A nanobody against the LCCL domain of mouse cysteine-rich secretory protein LCCL domain-containing 1

A surface that mixes a tryptophan and aliphatic side chains with several carboxylates and an arginine poses a double problem: a binder must cover the nonpolar groups without stranding the charges away from water or a partner. The LCCL domain of mouse cysteine-rich secretory protein LCCL domain-containing 1 presents such a site, here to a 120-residue nanobody. All structures and binding outcomes described are computed predictions, not measurements.

Target sequence: MSQIVSCEVRLRDQCKGTTCNRYECPAGCLDSKAKVIGSVHYEMQSSICRAAIHYGIIDNEGGWVDVTRQGRKHYFIKSNRNGIQTIGKYHSANSF

Starting nanobody: EVQLVESGGGLVQPGGSLTLSCAASGFAVSDHIMAWYRQAPGKKRELVAGIAVLGATDYDDSVKGRFTISRDNAKNSVYLQMNSLRAEDTAVYYCARRRVEPDGRPLNVWGQGTLVTVSS

Backbone model:
């Protein structure tokens, strides 16, 4: 079953191995200030729920988010999507 | 008014099948996580199955492979197909609309429940 998380919870803190849980995000994560790094692929320090809104798999009402780690990426492109402005990063880091 | 009405419960022999229905009004089932819970006498109400807005499903380990949750958006209804029923499946089954509030608390809207009895 899913694990309830807050809007501020980062994947780095919840998924230490290669297999991650299904997460359940609350309503209202557009109002959070938690950071999201990247677009389409997100750096592990990104908020799970805000990244999910940015990607488009949930909206501000929340819902279930399935996460698959994608390994290291060389850079993360900033963008503004679905009400979330993300941050760019130009060094290799782990992603999801 | 938001309302959930379950139906389809009854008495069935072990190994049998039932289909539960949940008719919703006052909201669209397609916009929320919908779930089935069950409560046996003297036990806590436990999550059995859920279906997310985009159609992803999840099941309690005790019912995986035997139960299937589905949704019909045109009829604004949610279903639970229960196969290979066992005595331990005996419970009142509740349909729920699930939402986690901004403070992290789950807030469900509940139906009144439908009794399923599995007995020889």
């Amino acid at each position: 079953m899913s694990q309830i998380v807050s809007c501020e919870v980062r994947l780095r803190d919840q998924c230490k191995g290669t297999t991650c849980n299904r997460y359940e995000c609350p309503a209202g994560c557009l109002d959070s200030k938690a950071k999201v790094i990247g677009s389409v692929h997100y750096e592990m320090q990104s908020s799970i729920c805000r990244a999910a809104i940015h990607y488009g798999i949930i909206d501000n009402e929340g819902g279930w988010v399935d996460v698959t780690r994608q390994g290291r990426k060389h850079y993360f492109i900033k963008s503004n999507r679905n009400g979330i402005q993300t941050i760019g990063k130009y060094h290799s880091a782990n992603s999801f | 008014e938001v309302q959930l009405v379950e139906s389809g419960g009854g008495l069935v022999q072990p190994g049998g099948s039932l289909t539960l229905s949940c008719a919703a009004s006052g909201f669209a089932v397609s916009d929320h996580i919908m779930a089935w819970y069950r409560q046996a006498p003297g036990k806590k109400r436990e999550l059995v199955a859920g279906i997310a807005v985009l159609g992803a499903t999840d099941y309690d380990d005790s019912v995986k492979g035997r139960f299937t949750i589905s949704r019909d958006n045109a009829k604004n209804s949610v279903y639970l197909q229960m196969n290979s029923l066992r005595a331990e499946d005996t419970a009142v089954y509740y349909c729920a609309r699930r939402r986690v509030e901004p403070d992290g608390r789950p807030l469900n809207v509940w139906g009144q429940g439908t009794l399923v009895t599995v007995s020889s």

Residues are numbered sequentially along each chain, not by an antibody scheme. At the start, binder I33, A52 and D58 gather around target W64, and binder L54 rests on target I57. Binder D58, R98 and R99 form salt bridges with target R22, E24 and E61, respectively, while binder V100 makes a backbone hydrogen bond with target A27.

The first mutant is G50→V, at a CDR2 glycine that grazes target W64. It is flagged as lower in predicted affinity, and the starting design stands. The model finds no reliable bound arrangement, perhaps because a branched side chain has no room so near the indole ring.

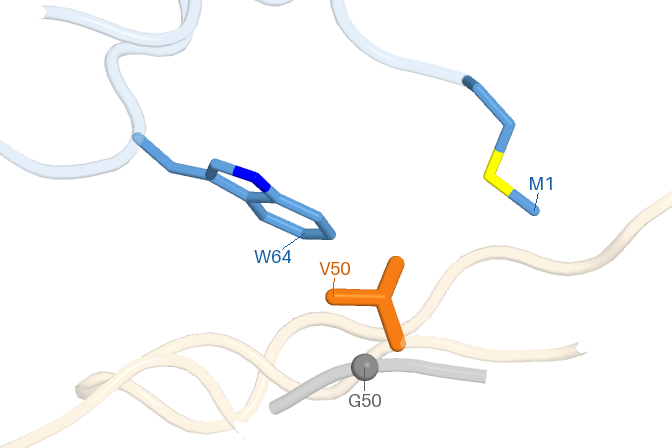
G50→V with target M1 and W64, showing the old side chain in gray, the new one in orange and target residues in blue. In every panel, a dashed line is a polar contact in that particular model; only those that persist from model to model count as bonds in the text.

G104→W replaces a CDR3 glycine in light contact with target I4. Predicted affinity goes up slightly, making this the best design so far. The tryptophan lies against target I4, V5 and S6, and its broad ring plausibly covers surface that glycine leaves open. Elsewhere, binder V53 gains contact with target D59 and E61, while binder V100 loses target I4.

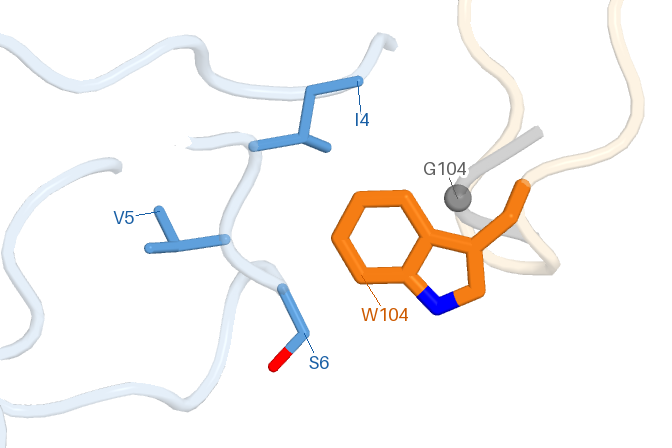
G104→W with target I4, V5 and S6.

G50→M + W104→I changes both the glycine beside target W64 and the new tryptophan on target I4, V5 and S6. Per the model, the pair probably lowers affinity sharply, and it is dropped. No convincing complex emerges. Crowding at binder position 50 would fit the earlier valine result, but the two substitutions cannot be separated here.

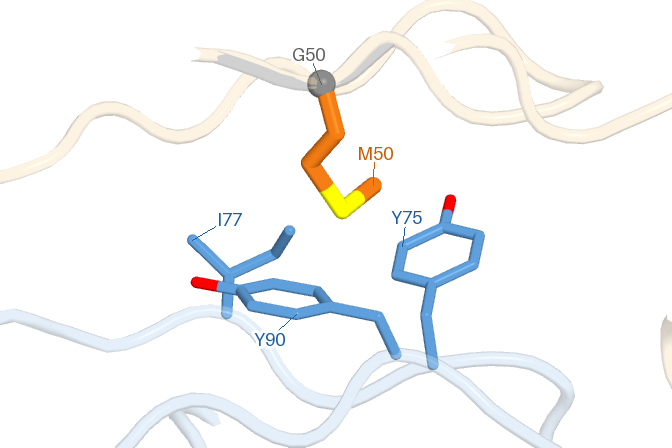
G50→M with target Y75, I77 and Y90, the old binder overlaid on the new pose.

L54→R alters a CDR2 leucine that sits against target I57 and I58. The predicted effect on binding is strongly detrimental, so leucine stays. The binder cannot be placed with confidence, and a likely reason is that two isoleucines offer a charged group little in exchange for the water it must shed.

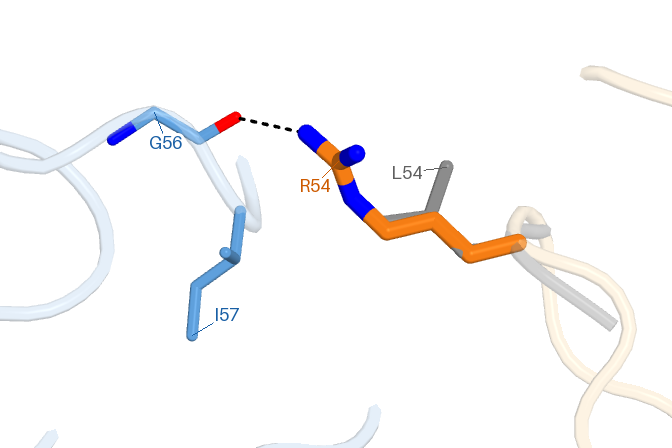
L54→R with target G56 and I57, the old binder overlaid on the new pose.

I33→V + N108→V shortens a CDR1 residue touching target G62 and W64 and replaces a CDR3 asparagine with no persistent target contact. The mutant registers higher predicted affinity and becomes the best design so far, with W104 retained. Binder V33 keeps only target W64, and binder V108 still has no steady partner. Binder L54 gains target D59, and binder V100 recovers target I4. The contacts of the substituted residues do not explain the gain.

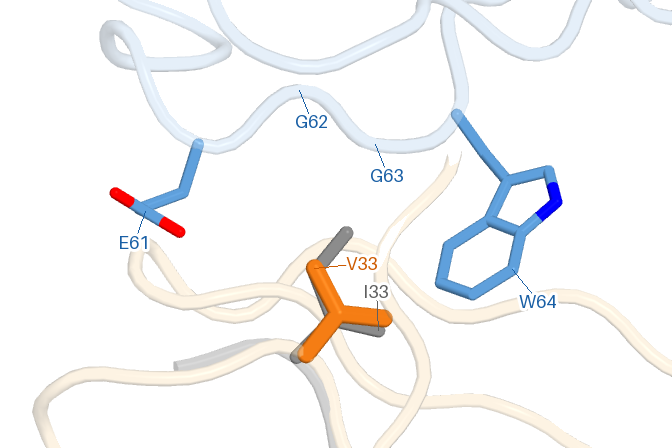
I33→V with target E61, G62, G63 and W64.

V53→R + W104→G replaces a CDR2 valine lying on target D59 and E61 and removes the ring covering target I4, V5 and S6. Predicted affinity stays about the same, and neither substitution is kept. Binder R53 forms a salt bridge with target D59 and still touches E61, while G104 only brushes target I4 and binder L54 loses target I57 and D59. The new charge pair may roughly offset the lost packing.

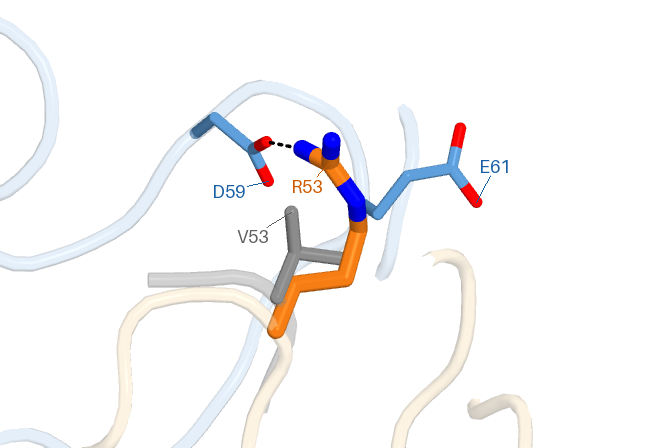
V53→R with target D59 and E61.

V33→I restores the original residue where valine touches target W64. According to the model, this probably leaves affinity about unchanged, so valine remains. Isoleucine meets the same tryptophan, suggesting that either aliphatic group serves. The earlier gain therefore seems to owe more to N108→V, possibly through an effect on the shape of CDR3.

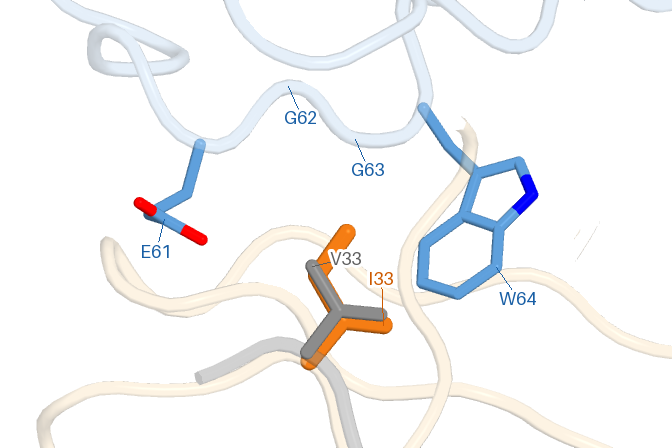
V33→I with target E61, G62, G63 and W64.

R99→W exchanges a CDR3 arginine that leans on target A27 and pairs with target E61. The computed effect on binding is very unfavorable, and arginine is retained. No dependable pose is found. A neutral, rigid indole cannot replace the salt bridge and may also be too broad for the space.

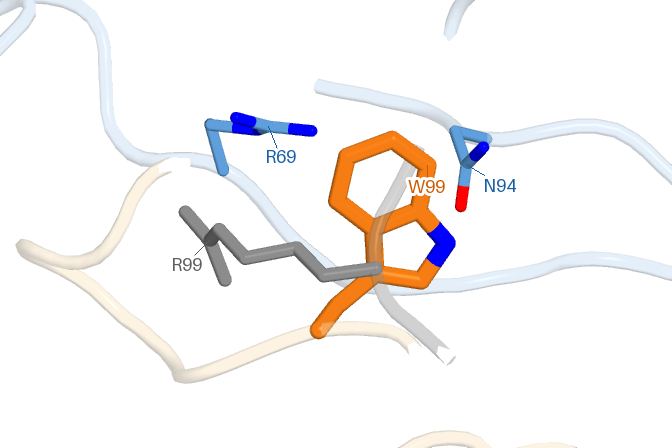
R99→W with target R69 and N94, the old binder overlaid on the new pose.

A52→W + P102→I changes a CDR2 alanine against target W64 and a CDR3 proline that skims target P26 and A27. The prediction flags a steep fall in affinity, and the pair is set aside. Without a trustworthy pose the cause is uncertain: the added ring may collide with target W64, the loop may need proline's stiffness, or both.

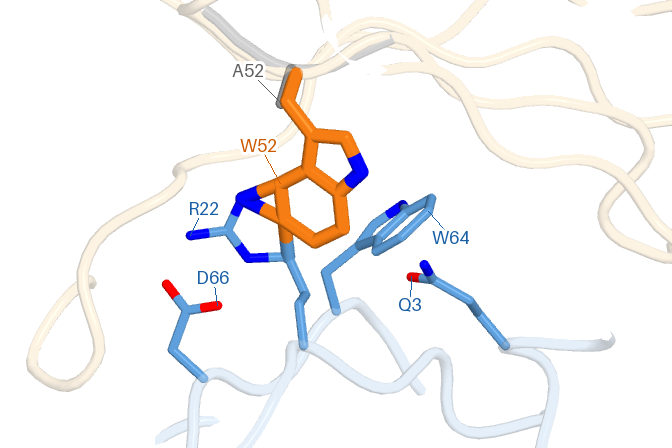
A52→W with target Q3, R22, W64 and D66, the old binder overlaid on the new pose.

A56→S adds a hydroxyl to a CDR2 alanine in glancing contact with target I57 and W64. Predicted affinity goes far down, so alanine stays. The model settles on no clear complex. A hydroxyl may be costly to bury between nonpolar groups, although such light contacts hardly explain so large a loss.

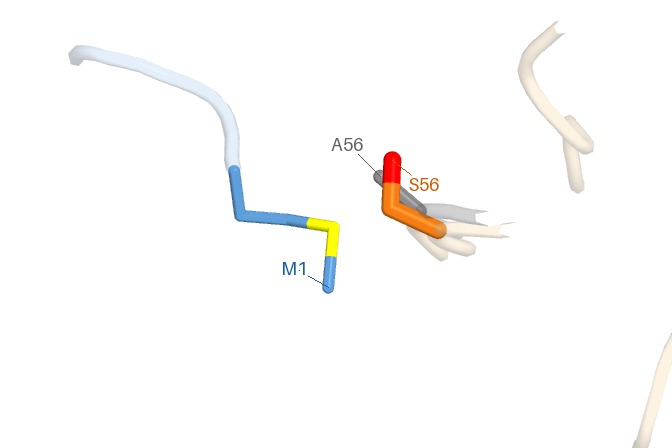
A56→S with target M1, the old binder overlaid on the new pose.

L54→Q revisits the leucine, which now touches target I57, I58 and D59. By the model's estimate, it probably weakens binding greatly, and it is not adopted. Again there is no reliable pose. Since neutral glutamine fares as badly as arginine, loss of hydrophobic packing is a likelier explanation than charge alone.

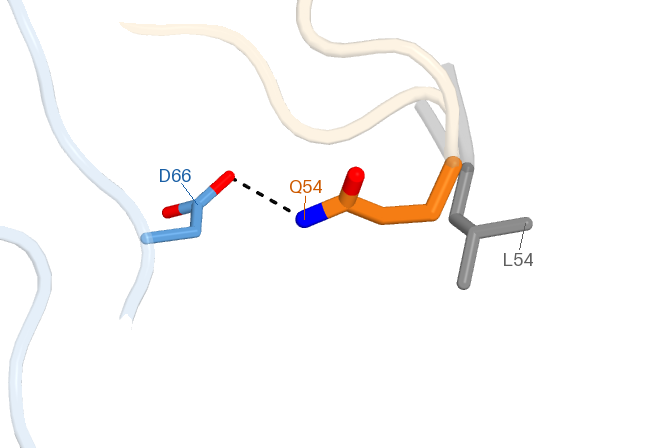
L54→Q with target D66, the old binder overlaid on the new pose.

V53→R + R98→K alters the valine on target D59 and E61 and the CDR3 arginine paired with target E24. The expected effect on binding is severely detrimental, and the best design so far is unchanged. No confident placement results. Binder R53 is tolerated alongside W104→G, so suspicion falls on lysine, which keeps the charge but lacks arginine's reach and forked hydrogen bonding. This mutant does not isolate it, however.

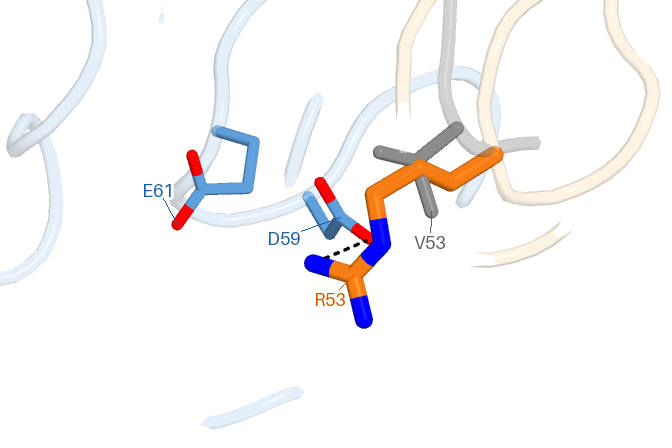
V53→R with target D59 and E61.

D58→N + W104→G neutralizes a CDR2 aspartate that hydrogen bonds to target S2, touches target W64 and forms a salt bridge with target R22. It also takes the tryptophan off target I4, V5 and S6. The mutant is marked up in predicted affinity and becomes the best design so far.

Binder N58 stays on target W64 and now hydrogen bonds to target D66, while binder G104 merely grazes target I4. Binder L47 takes over from A52 against target W64, binder A56 settles on target I57, and the backbone hydrogen bond to target R22 passes from binder T57 to Y59. An amide can donate a hydrogen bond to a carboxylate that aspartate would repel, which makes D58→N a plausible source of the gain, though it is not tested alone.

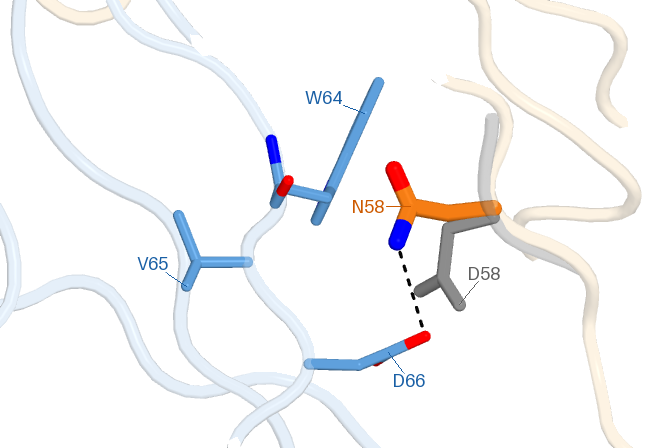
D58→N with target W64, V65 and D66, the old binder overlaid on the new pose.

V33→I is tried in this new setting, where valine still touches target W64. Predicted affinity remains about level, and valine is kept. Isoleucine holds the same contact, while binder A52 returns to target W64 and binder N58 loses its hydrogen bond to target D66. That bond alone is thus unlikely to account for the preceding gain.

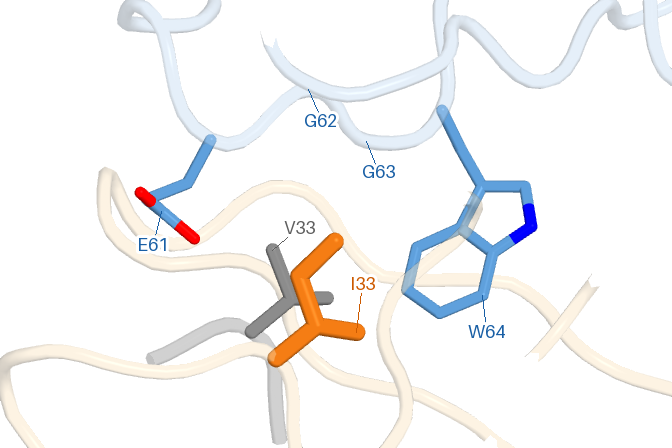
V33→I with target E61, G62, G63 and W64.

The best design overall carries I33→V + D58→N + N108→V. Its predicted binding is far better than that of the starting nanobody, although the modelled interface is only moderately certain.

Final nanobody: EVQLVESGGGLVQPGGSLTLSCAASGFAVSDHVMAWYRQAPGKKRELVAGIAVLGATNYDDSVKGRFTISRDNAKNSVYLQMNSLRAEDTAVYYCARRRVEPDGRPLVVWGQGTLVTVSS

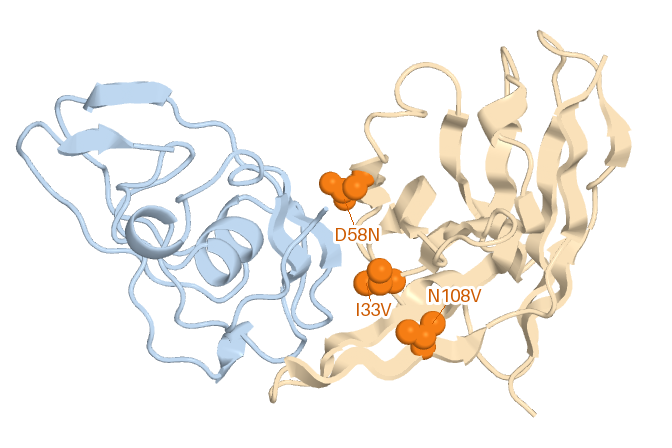
The whole final complex, with the target in pale blue, the binder in pale orange and side chains that differ from the start as orange spheres.

The predictions favor a binder that surrounds target W64 with aliphatic groups: valine or isoleucine at binder position 33, together with A35 and L47. In CDR2 they favor glycine at 50, alanine at 56, a hydrophobic leucine at 54 against target I58, and probably a neutral amide at 58 near target D66. In CDR3, R98 and R99 pair with target E24 and E61, and V100 lies on target I4, E24 and P26 while bonding to the backbone of target A27. Valine at binder position 108 appears to help indirectly, whereas tryptophan at 104 is dispensable.

The changes to avoid, on these predictions, are added bulk at binder position 50, polar groups at 54 or 56, and an aromatic ring in place of R99. Bulk at 52, loss of proline at 102 and lysine at 98 are also suspect, though each is seen only alongside another substitution.